Shaping a minibinder for a DUF402 protein

The target is a DUF402 domain-containing protein from Chloroflexota, possibly just one domain of it. Its site spans strands, loops and helices, mixing hydrophobic side chains with charged ones.

Target sequence: MYPLGNILSGEWQRSAAFKDYRTEALTNIVVERATWQALETPVAIADTTIADQGYVWLRFWLLEEETLIEKYYDAQGQSIGYYVPISMPLKRRGEQLETYSLLLALWLQPDDRVTVLHEEPFEAAVAAGDITPVEAEHAEFRIRELTAVLAKKQFPPALVRNFEIDL

Starting binder, a helical protein of 64 residues: MLTEKQKEKLYKLNDEVYKEKMAKAKTEEQREEARKGYEMIQRFIELGIDENAIRFYLARLALD

Backbone model:
């Protein structure tokens, strides 16, 4: 899985980096969960570690909203934040869900800070032709759309914010 | 700004991730995705993209 490219449901199950892979299907929502086990170096967004031994990643496929949200927890079960990749519409391909990530992403912290991630890499990818003009227009539209719902405090949805994990 | 030592470390890491992805690839589509990912990361390192961002991209590429 690549920050520019396909994201597929189930790919975490095949990774040796994760253990305890699980899914849950709700009405118009699929949730994936996995726990980090094989990681040489912690991974961070800015100053915040989001992956280390025992950290838990959730991924919510919001089919009606056509939005993908990842929610991260530390090894003690504390919520760290939300990573929202900007992507093309979600598609169902048999029992697998897929989308296409366009590099840009939102980072949402528990203190309600919103950060747009990967702007410089996005501009470089557009200039190189790795992101088409149509895809770039879609990404910019999605940023505006999500920013509007964030301003109304309607995102992430309550189901995502209040989702419980068992350690 | 990436230092030259940071760039060298990130180039080696990108090489390792690419090698593993190519070894596991079973289709030409998977090989092409690995090549595209490799080249894009090379470009980001050359541009001096933040090291944490590069490591984030590499960690996600390695999940395949």
């Amino acid at each position: 899985m690549y920050p520019l490219g396909n994201i597929l449901s189930g790919e975490w199950q095949r990774s040796a980096a994760f253990k305890d892979y699980r899914t849950e299907a709700l009405t118009n929502i699929v949730v994936e969960r996995a726990t980090w086990q094989a990681l040489e170096t912690p991974v961070a967004i800015a100053d915040t570690t989001i992956a280390d031994q025992g950290y838990v990643w959730l991924r919510f496929w919001l089919l009606e909203e056509e939005t993908l949200i990842e929610k991260y927890y530390d090894a003690q079960g504390q919520s760290i934040g939300y990573y929202v990749p900007i992507s093309m519409p979600l598609k169902r391909r048999g029992e697998q869900l897929e989308t296409y990530s366009l590099l840009l992403a939102l980072w949402l912290q528990p203190d309600d800070r919103v950060t747009v991630l990967h702007e410089e890499p996005f501009e470089a990818a557009v200039a190189a032709g790795d992101i088409t003009p149509v895809e770039a227009e879609h990404a910019e539209f999605r940023i505006r759309e999500l920013t509007a719902v964030l301003a109304k405090k309607q995102f992430p949805p309550a189901l995502v914010r209040n989702f419980e994990i068992d350690l | 700004m990436l230092t030259e030592k940071q760039k060298e470390k990130l180039y080696k890491l990108n090489d390792e991730v690419y090698k593993e992805k190519m070894a596991k690839a079973k289709t030409e589509e998977q090989r092409e995705e690995a090549r595209k990912g490799y080249e894009m990361i090379q470009r980001f390192i050359e541009l001096g993209i933040d090291e944490n961002a590069i490591r984030f991209y590499l960690a996600r590429l390695a999940l395949d």

Every structure and binding effect here is computed, not measured. Each design mutates the running best, initially the starting binder.

The first design has lysine in place of Glu33 and aspartate in place of Phe44. Glu33 hydrogen-bonds to target Asn6, while Phe44 rests against target Leu103 and Pro121. Together the mutations make predicted binding far worse, and no reliable bound arrangement emerges. A charge facing that hydrophobic patch may be costly, though either mutation could be responsible.

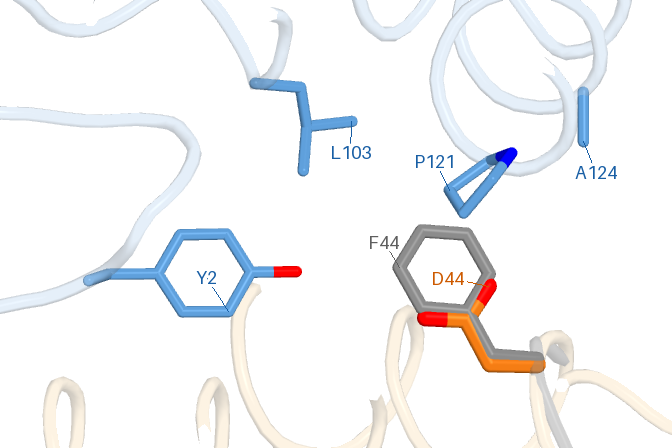
Aspartate in place of Phe44, overlaid on the earlier pose near target Leu103 and Pro121, with the old side chain gray, the new orange and target residues blue. Only one of the repeated predictions is pictured each time, with dashes for its possible hydrogen bonds; the text follows the consensus of the predictions, so the two can differ.

Next comes arginine in place of Glu29, which has no consistent target contact. With it introduced, predicted affinity holds roughly steady. The arginine only grazes target Asn6, probably too little to matter, and is not kept.

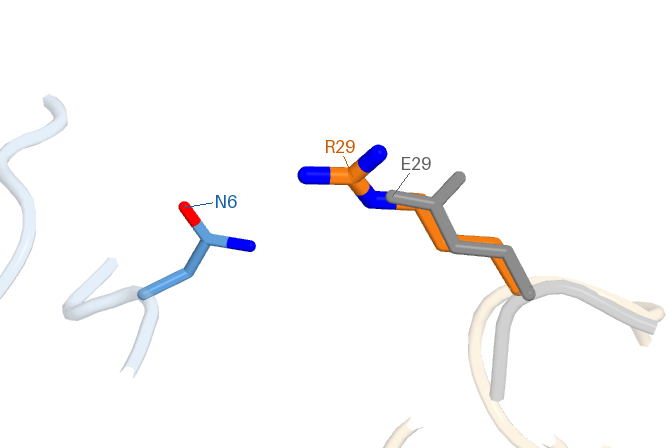
Arginine in place of Glu29, near target Asn6.

Now take tyrosine in place of Arg60 and asparagine in place of Leu63. Arg60 forms a salt bridge with target Glu70, touches target Met1 and lies near target Arg59; Leu63 meets target Phe18 and Trp36. The pair seems to hurt predicted binding severely, leaving no trustworthy pose. A charge pair and a hydrophobic side chain go together, so their costs cannot be separated.

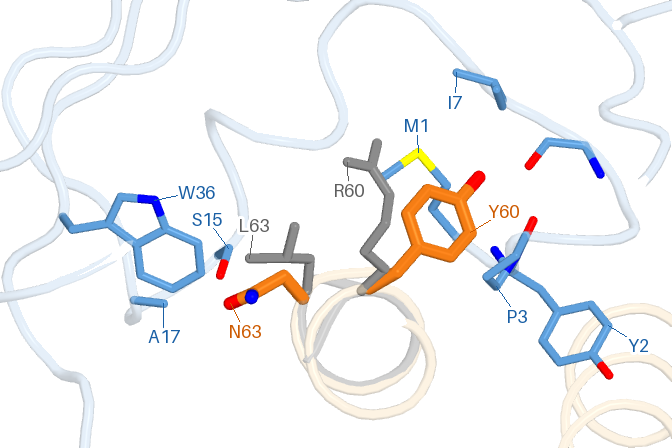
Tyrosine in place of Arg60 and asparagine in place of Leu63, overlaid on the earlier pose near target Met1 and Trp36.

Leucine in place of Tyr57 removes a ring that touches target Pro3, Leu103, His118 and Pro121. The modelled grip is about as tight as before. Of those partners, leucine retains Pro3 and His118, suggesting that a smaller hydrophobic group suffices. The starting binder remains the running best.

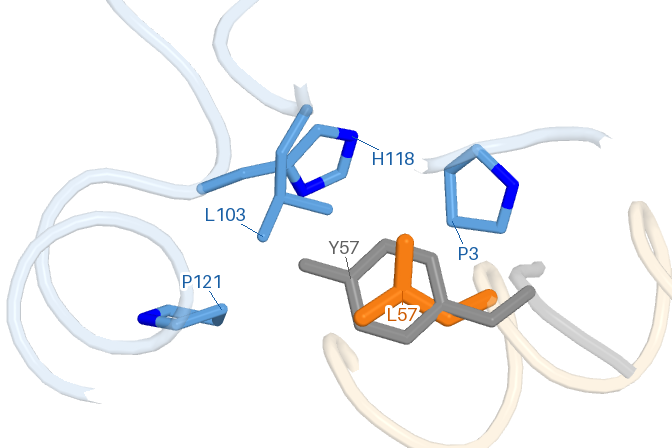
Leucine in place of Tyr57, among target Pro3, Leu103, His118 and Pro121.

Another design has leucine in place of Glu33 and glutamine in place of Asp64. Glu33 bonds to target Asn6; the terminal Asp64 hydrogen-bonds to the backbone of target Met1 and sits near target Glu11. This is a better predicted binder than the running best, and replaces it. Leu33 lies against target Met1 and Pro3, Gln64 bonds to the backbone of target Asn6, and binder Tyr57 gains hydrogen bonds. Added hydrophobic contact or reduced repulsion from target Glu11 could explain the gain, but neither mutation is isolated.

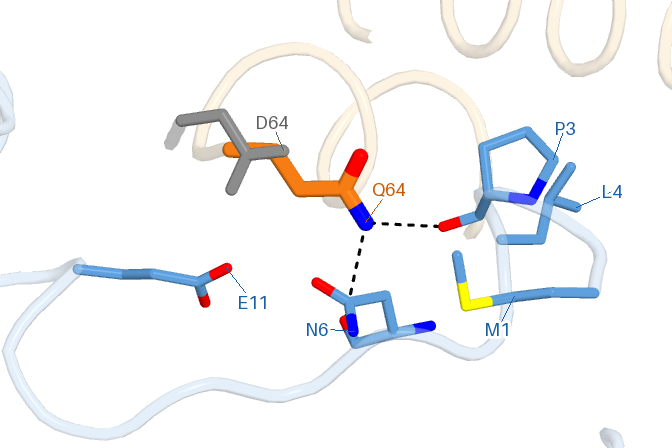
Glutamine in place of Asp64, near target Met1, Asn6 and Glu11.

Consider phenylalanine in place of Tyr57. The tyrosine now touches target Leu4, Leu103 and His118, hydrogen-bonding to that histidine and to the Leu103 backbone. The variant behaves as an improved binder in the prediction and is carried forward. Phe57 gives up those bonds but still contacts target Leu103 and His118, and adds Pro121. Perhaps this largely nonpolar patch does not repay a hydroxyl for the water it sheds.

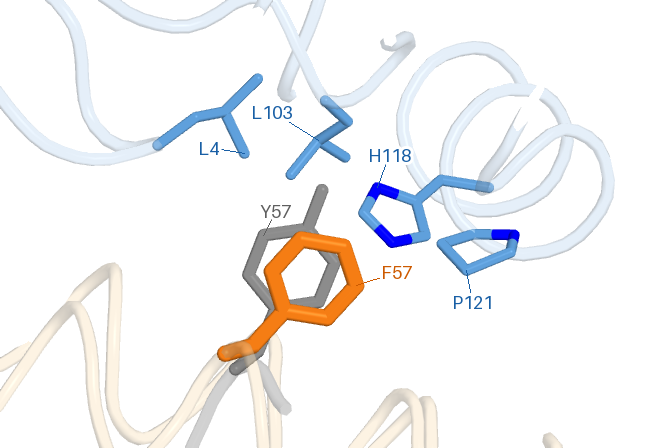
Phenylalanine in place of Tyr57, among target Leu4, Leu103, His118 and Pro121.

Arginine in place of Phe56 alters a residue nestled among target Val43, Ile45, Ile50, Tyr83 and His118. It makes predicted binding much worse. Arginine bonds to the backbone of target Ala44 but leaves target Ile50, Tyr83 and His118, and binder Asn52 loses its hydrogen bond. The new bond apparently cannot compensate for removing a ring from a hydrophobic pocket.

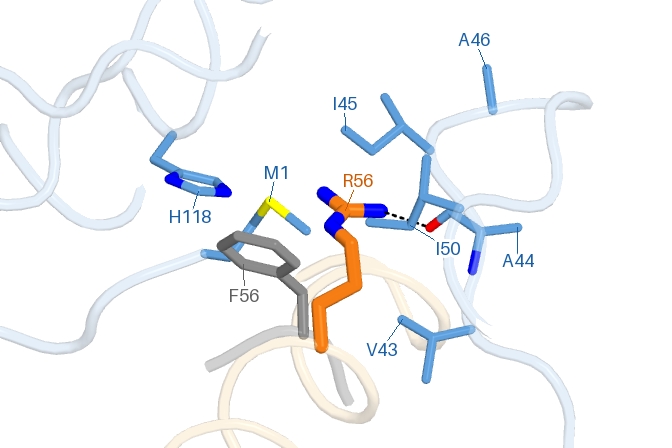
Arginine in place of Phe56, near target Val43, Ala44, Ile45 and Ile50.

The next mutation is lysine in place of Leu63, which in the running best touches target Phe18, Trp36 and Trp57. With lysine introduced, computed affinity falls sharply, and the binder cannot be placed with confidence. These aromatic residues probably prefer a compact, nonpolar partner.

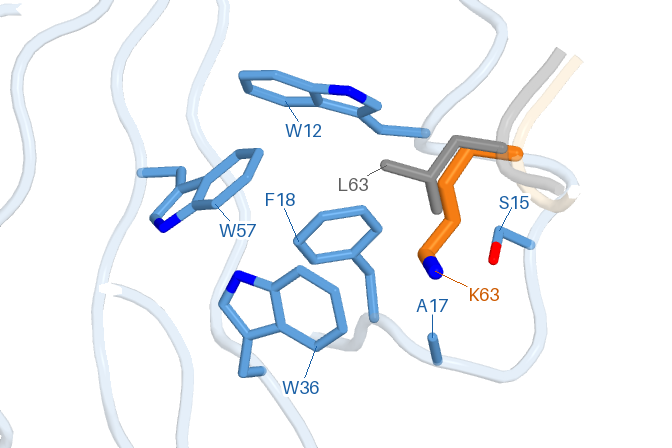
Lysine in place of Leu63, near target Phe18, Trp36 and Trp57.

Arginine in place of Leu63 changes the same contact with the target's aromatic cluster. It seems to hurt predicted binding greatly, again without a dependable pose. Positive side chains can interact well with aromatic rings, but here the cost of burying a charge likely dominates.

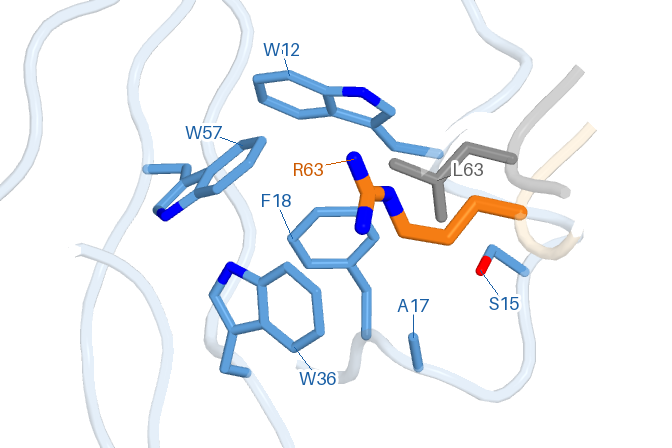
Arginine in place of Leu63, near target Phe18, Trp36 and Trp57.

Now methionine in place of Glu32 accompanies phenylalanine in place of Arg60. Glu32 just brushes target Met1, whereas Arg60 pairs with target Glu70. The modelled grip is far looser than before. Met32 finds no lasting partner, and Phe60 meets target Tyr2 and Trp57, while binder Asn52 and Phe56 lose contacts. The missing salt bridge is the likelier cause, though the design does not isolate it.

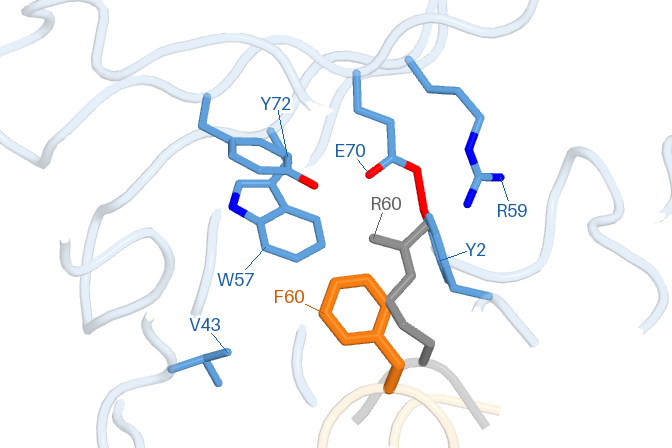
Phenylalanine in place of Arg60, near target Tyr2, Trp57 and Glu70.

Leucine in place of Ala59 enlarges a side chain that touches only target Val43. The variant is predicted to bind better than the running best, and takes over. Leu59 keeps that contact and also reaches target Trp36 and Trp57, plausibly filling hydrophobic space that alanine leaves empty.

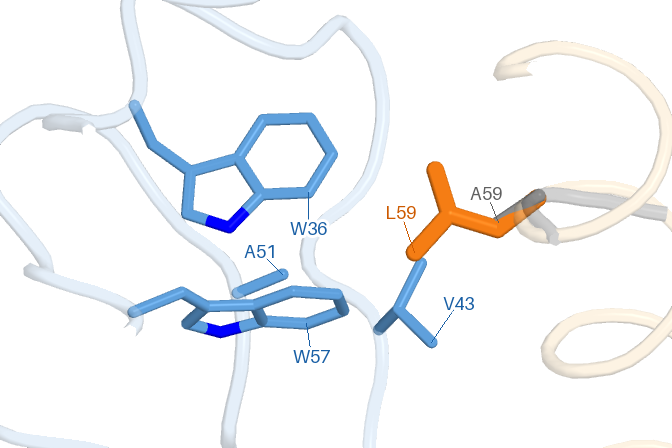
Leucine in place of Ala59, among target Trp36, Val43 and Trp57.

Take serine in place of Asn52 with valine in place of Ala53. Asn52 hydrogen-bonds to the backbone of target Ala46, and Ala53 scarcely reaches target His118. In the prediction, the variant behaves much like the running best, which stays. Ser52 loses the bond and skims target Ala44, while Val53 settles against target His118. The loss and gain may cancel, or both may be small.

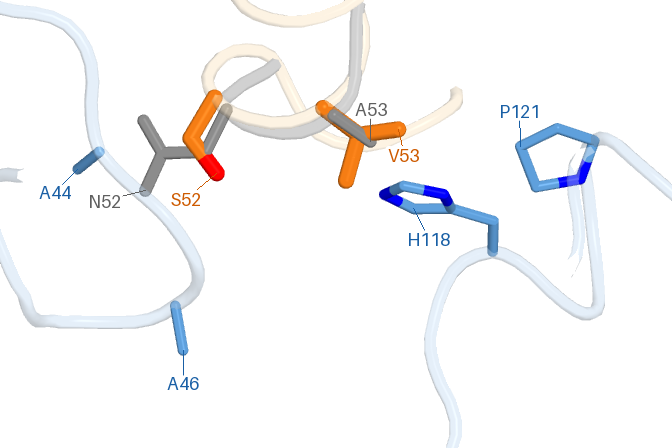
Serine in place of Asn52 and valine in place of Ala53, near target Ala44, Ala46 and His118.

Asparagine in place of Glu46 neutralizes a residue with no stable target partner. It makes little difference to predicted binding and is not kept. Binder Met40 picks up contacts with target Tyr2 and Asp130, but Asn46 itself stays off the interface, which probably explains the tolerance.

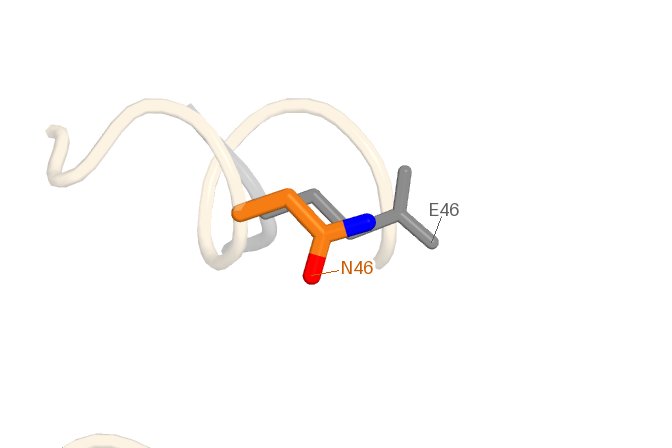
Asparagine in place of Glu46, with no target residue close enough to draw.

Aspartate in place of Arg60 reverses the charge beside target Glu70 and Arg59. With this mutation, expected affinity drops steeply. Asp60 makes only glancing contact with target Leu4, and binder Gln64 loses its hydrogen bond. This single mutation suggests that pairing with target Glu70 outweighs any repulsion arginine feels from target Arg59.

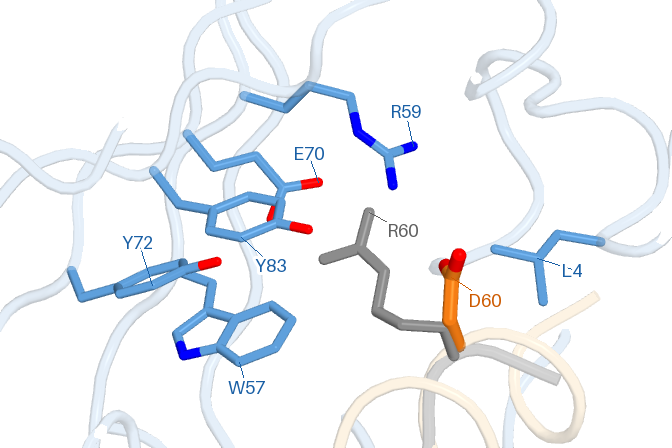
Aspartate in place of Arg60, with target Leu4, Arg59 and Glu70.

Another pairing is phenylalanine in place of Ile49 and proline in place of Leu61. Ile49, in a loop, touches target Glu120 and Pro121; Leu61, in the third helix, touches target Leu4. The pair seems to damage predicted binding badly. Phe49 adds target Ala124, but the binder shifts, bringing Pro61 against target Phe18 and Trp36 and parting binder Leu59 from that tryptophan. Proline may distort the helix, although Phe49 could also contribute.

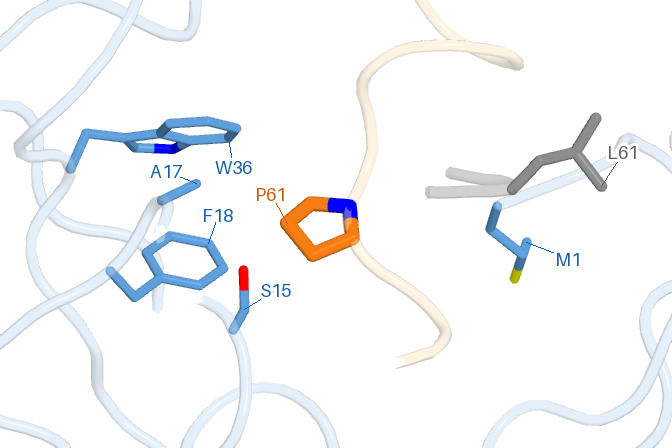
Proline in place of Leu61, with the old binder overlaid on the new pose near target Phe18 and Trp36.

Tyrosine in place of Leu33 changes a residue resting on target Met1. The computed grip is neither appreciably tighter nor looser, so leucine stays. Tyrosine contacts target Pro3 instead, apparently an even trade along the target's N-terminal loop.

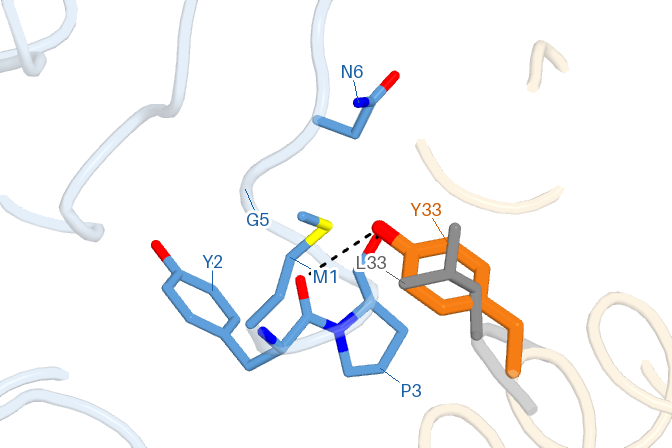
Tyrosine in place of Leu33, near target Met1 and Pro3.

Consider valine in place of Ile49 with alanine in place of Arg60. Ile49 lies against target Glu120 and Pro121, and Arg60 bridges to target Glu70. The variant is a far worse predicted binder than the running best. Val49 keeps its partners, whereas Ala60 sits by target Met1, Tyr2 and Pro3 with no salt bridge. That points to the loss of arginine, without proving it.

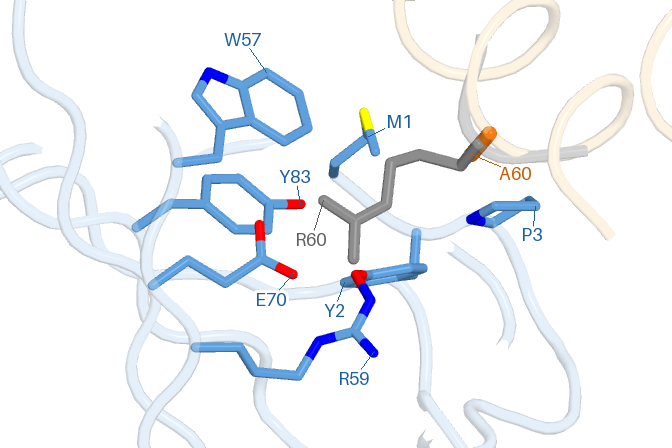
Alanine in place of Arg60, with target Met1, Tyr2, Pro3 and Glu70.

The best design overall has leucine in place of Glu33, phenylalanine in place of Tyr57, leucine in place of Ala59 and glutamine in place of Asp64. It is predicted to bind far better than the start, with a confidently modelled interface.

Its sequence: MLTEKQKEKLYKLNDEVYKEKMAKAKTEEQRELARKGYEMIQRFIELGIDENAIRFFLLRLALQ

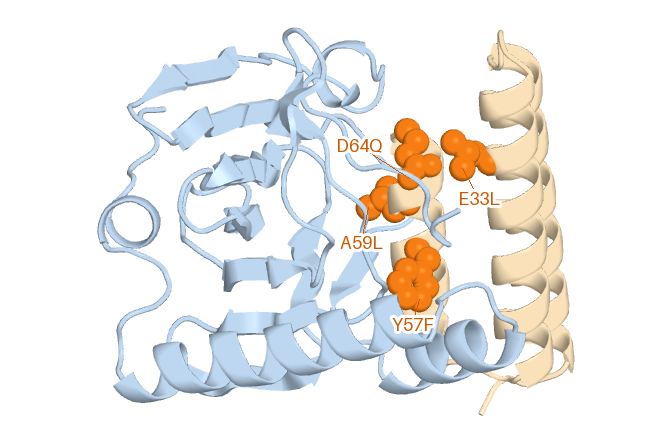
The whole final complex, with the target pale blue, the binder pale orange and side chains that differ from the start as orange spheres.

The predictions favor a binder whose third helix carries the interface. Phe56 fills the pocket around target Ile45, Ile50 and Tyr83; Phe57 offers target Leu103 and His118 a ring without a hydroxyl; and leucines at 59 and 63 cover the aromatic cluster around target Trp36. Amid these hydrophobic groups, Arg60 pairs with target Glu70, and every design lacking it fares far worse.

Around that core, the favored design keeps Phe44 and Ile49 against target Pro121, and Arg43 paired with target Asp130. It combines a hydrophobic residue at 33 with neutral glutamine at 64, while binder positions 29, 46, 52 and 53 tolerate the mutations tried. The predictions argue against positive charge at binder positions 56 and 63 and against giving up Arg60. Less certainly, because each comes with another mutation, they also disfavor lysine at 33, aspartate at 44 and proline within the third helix.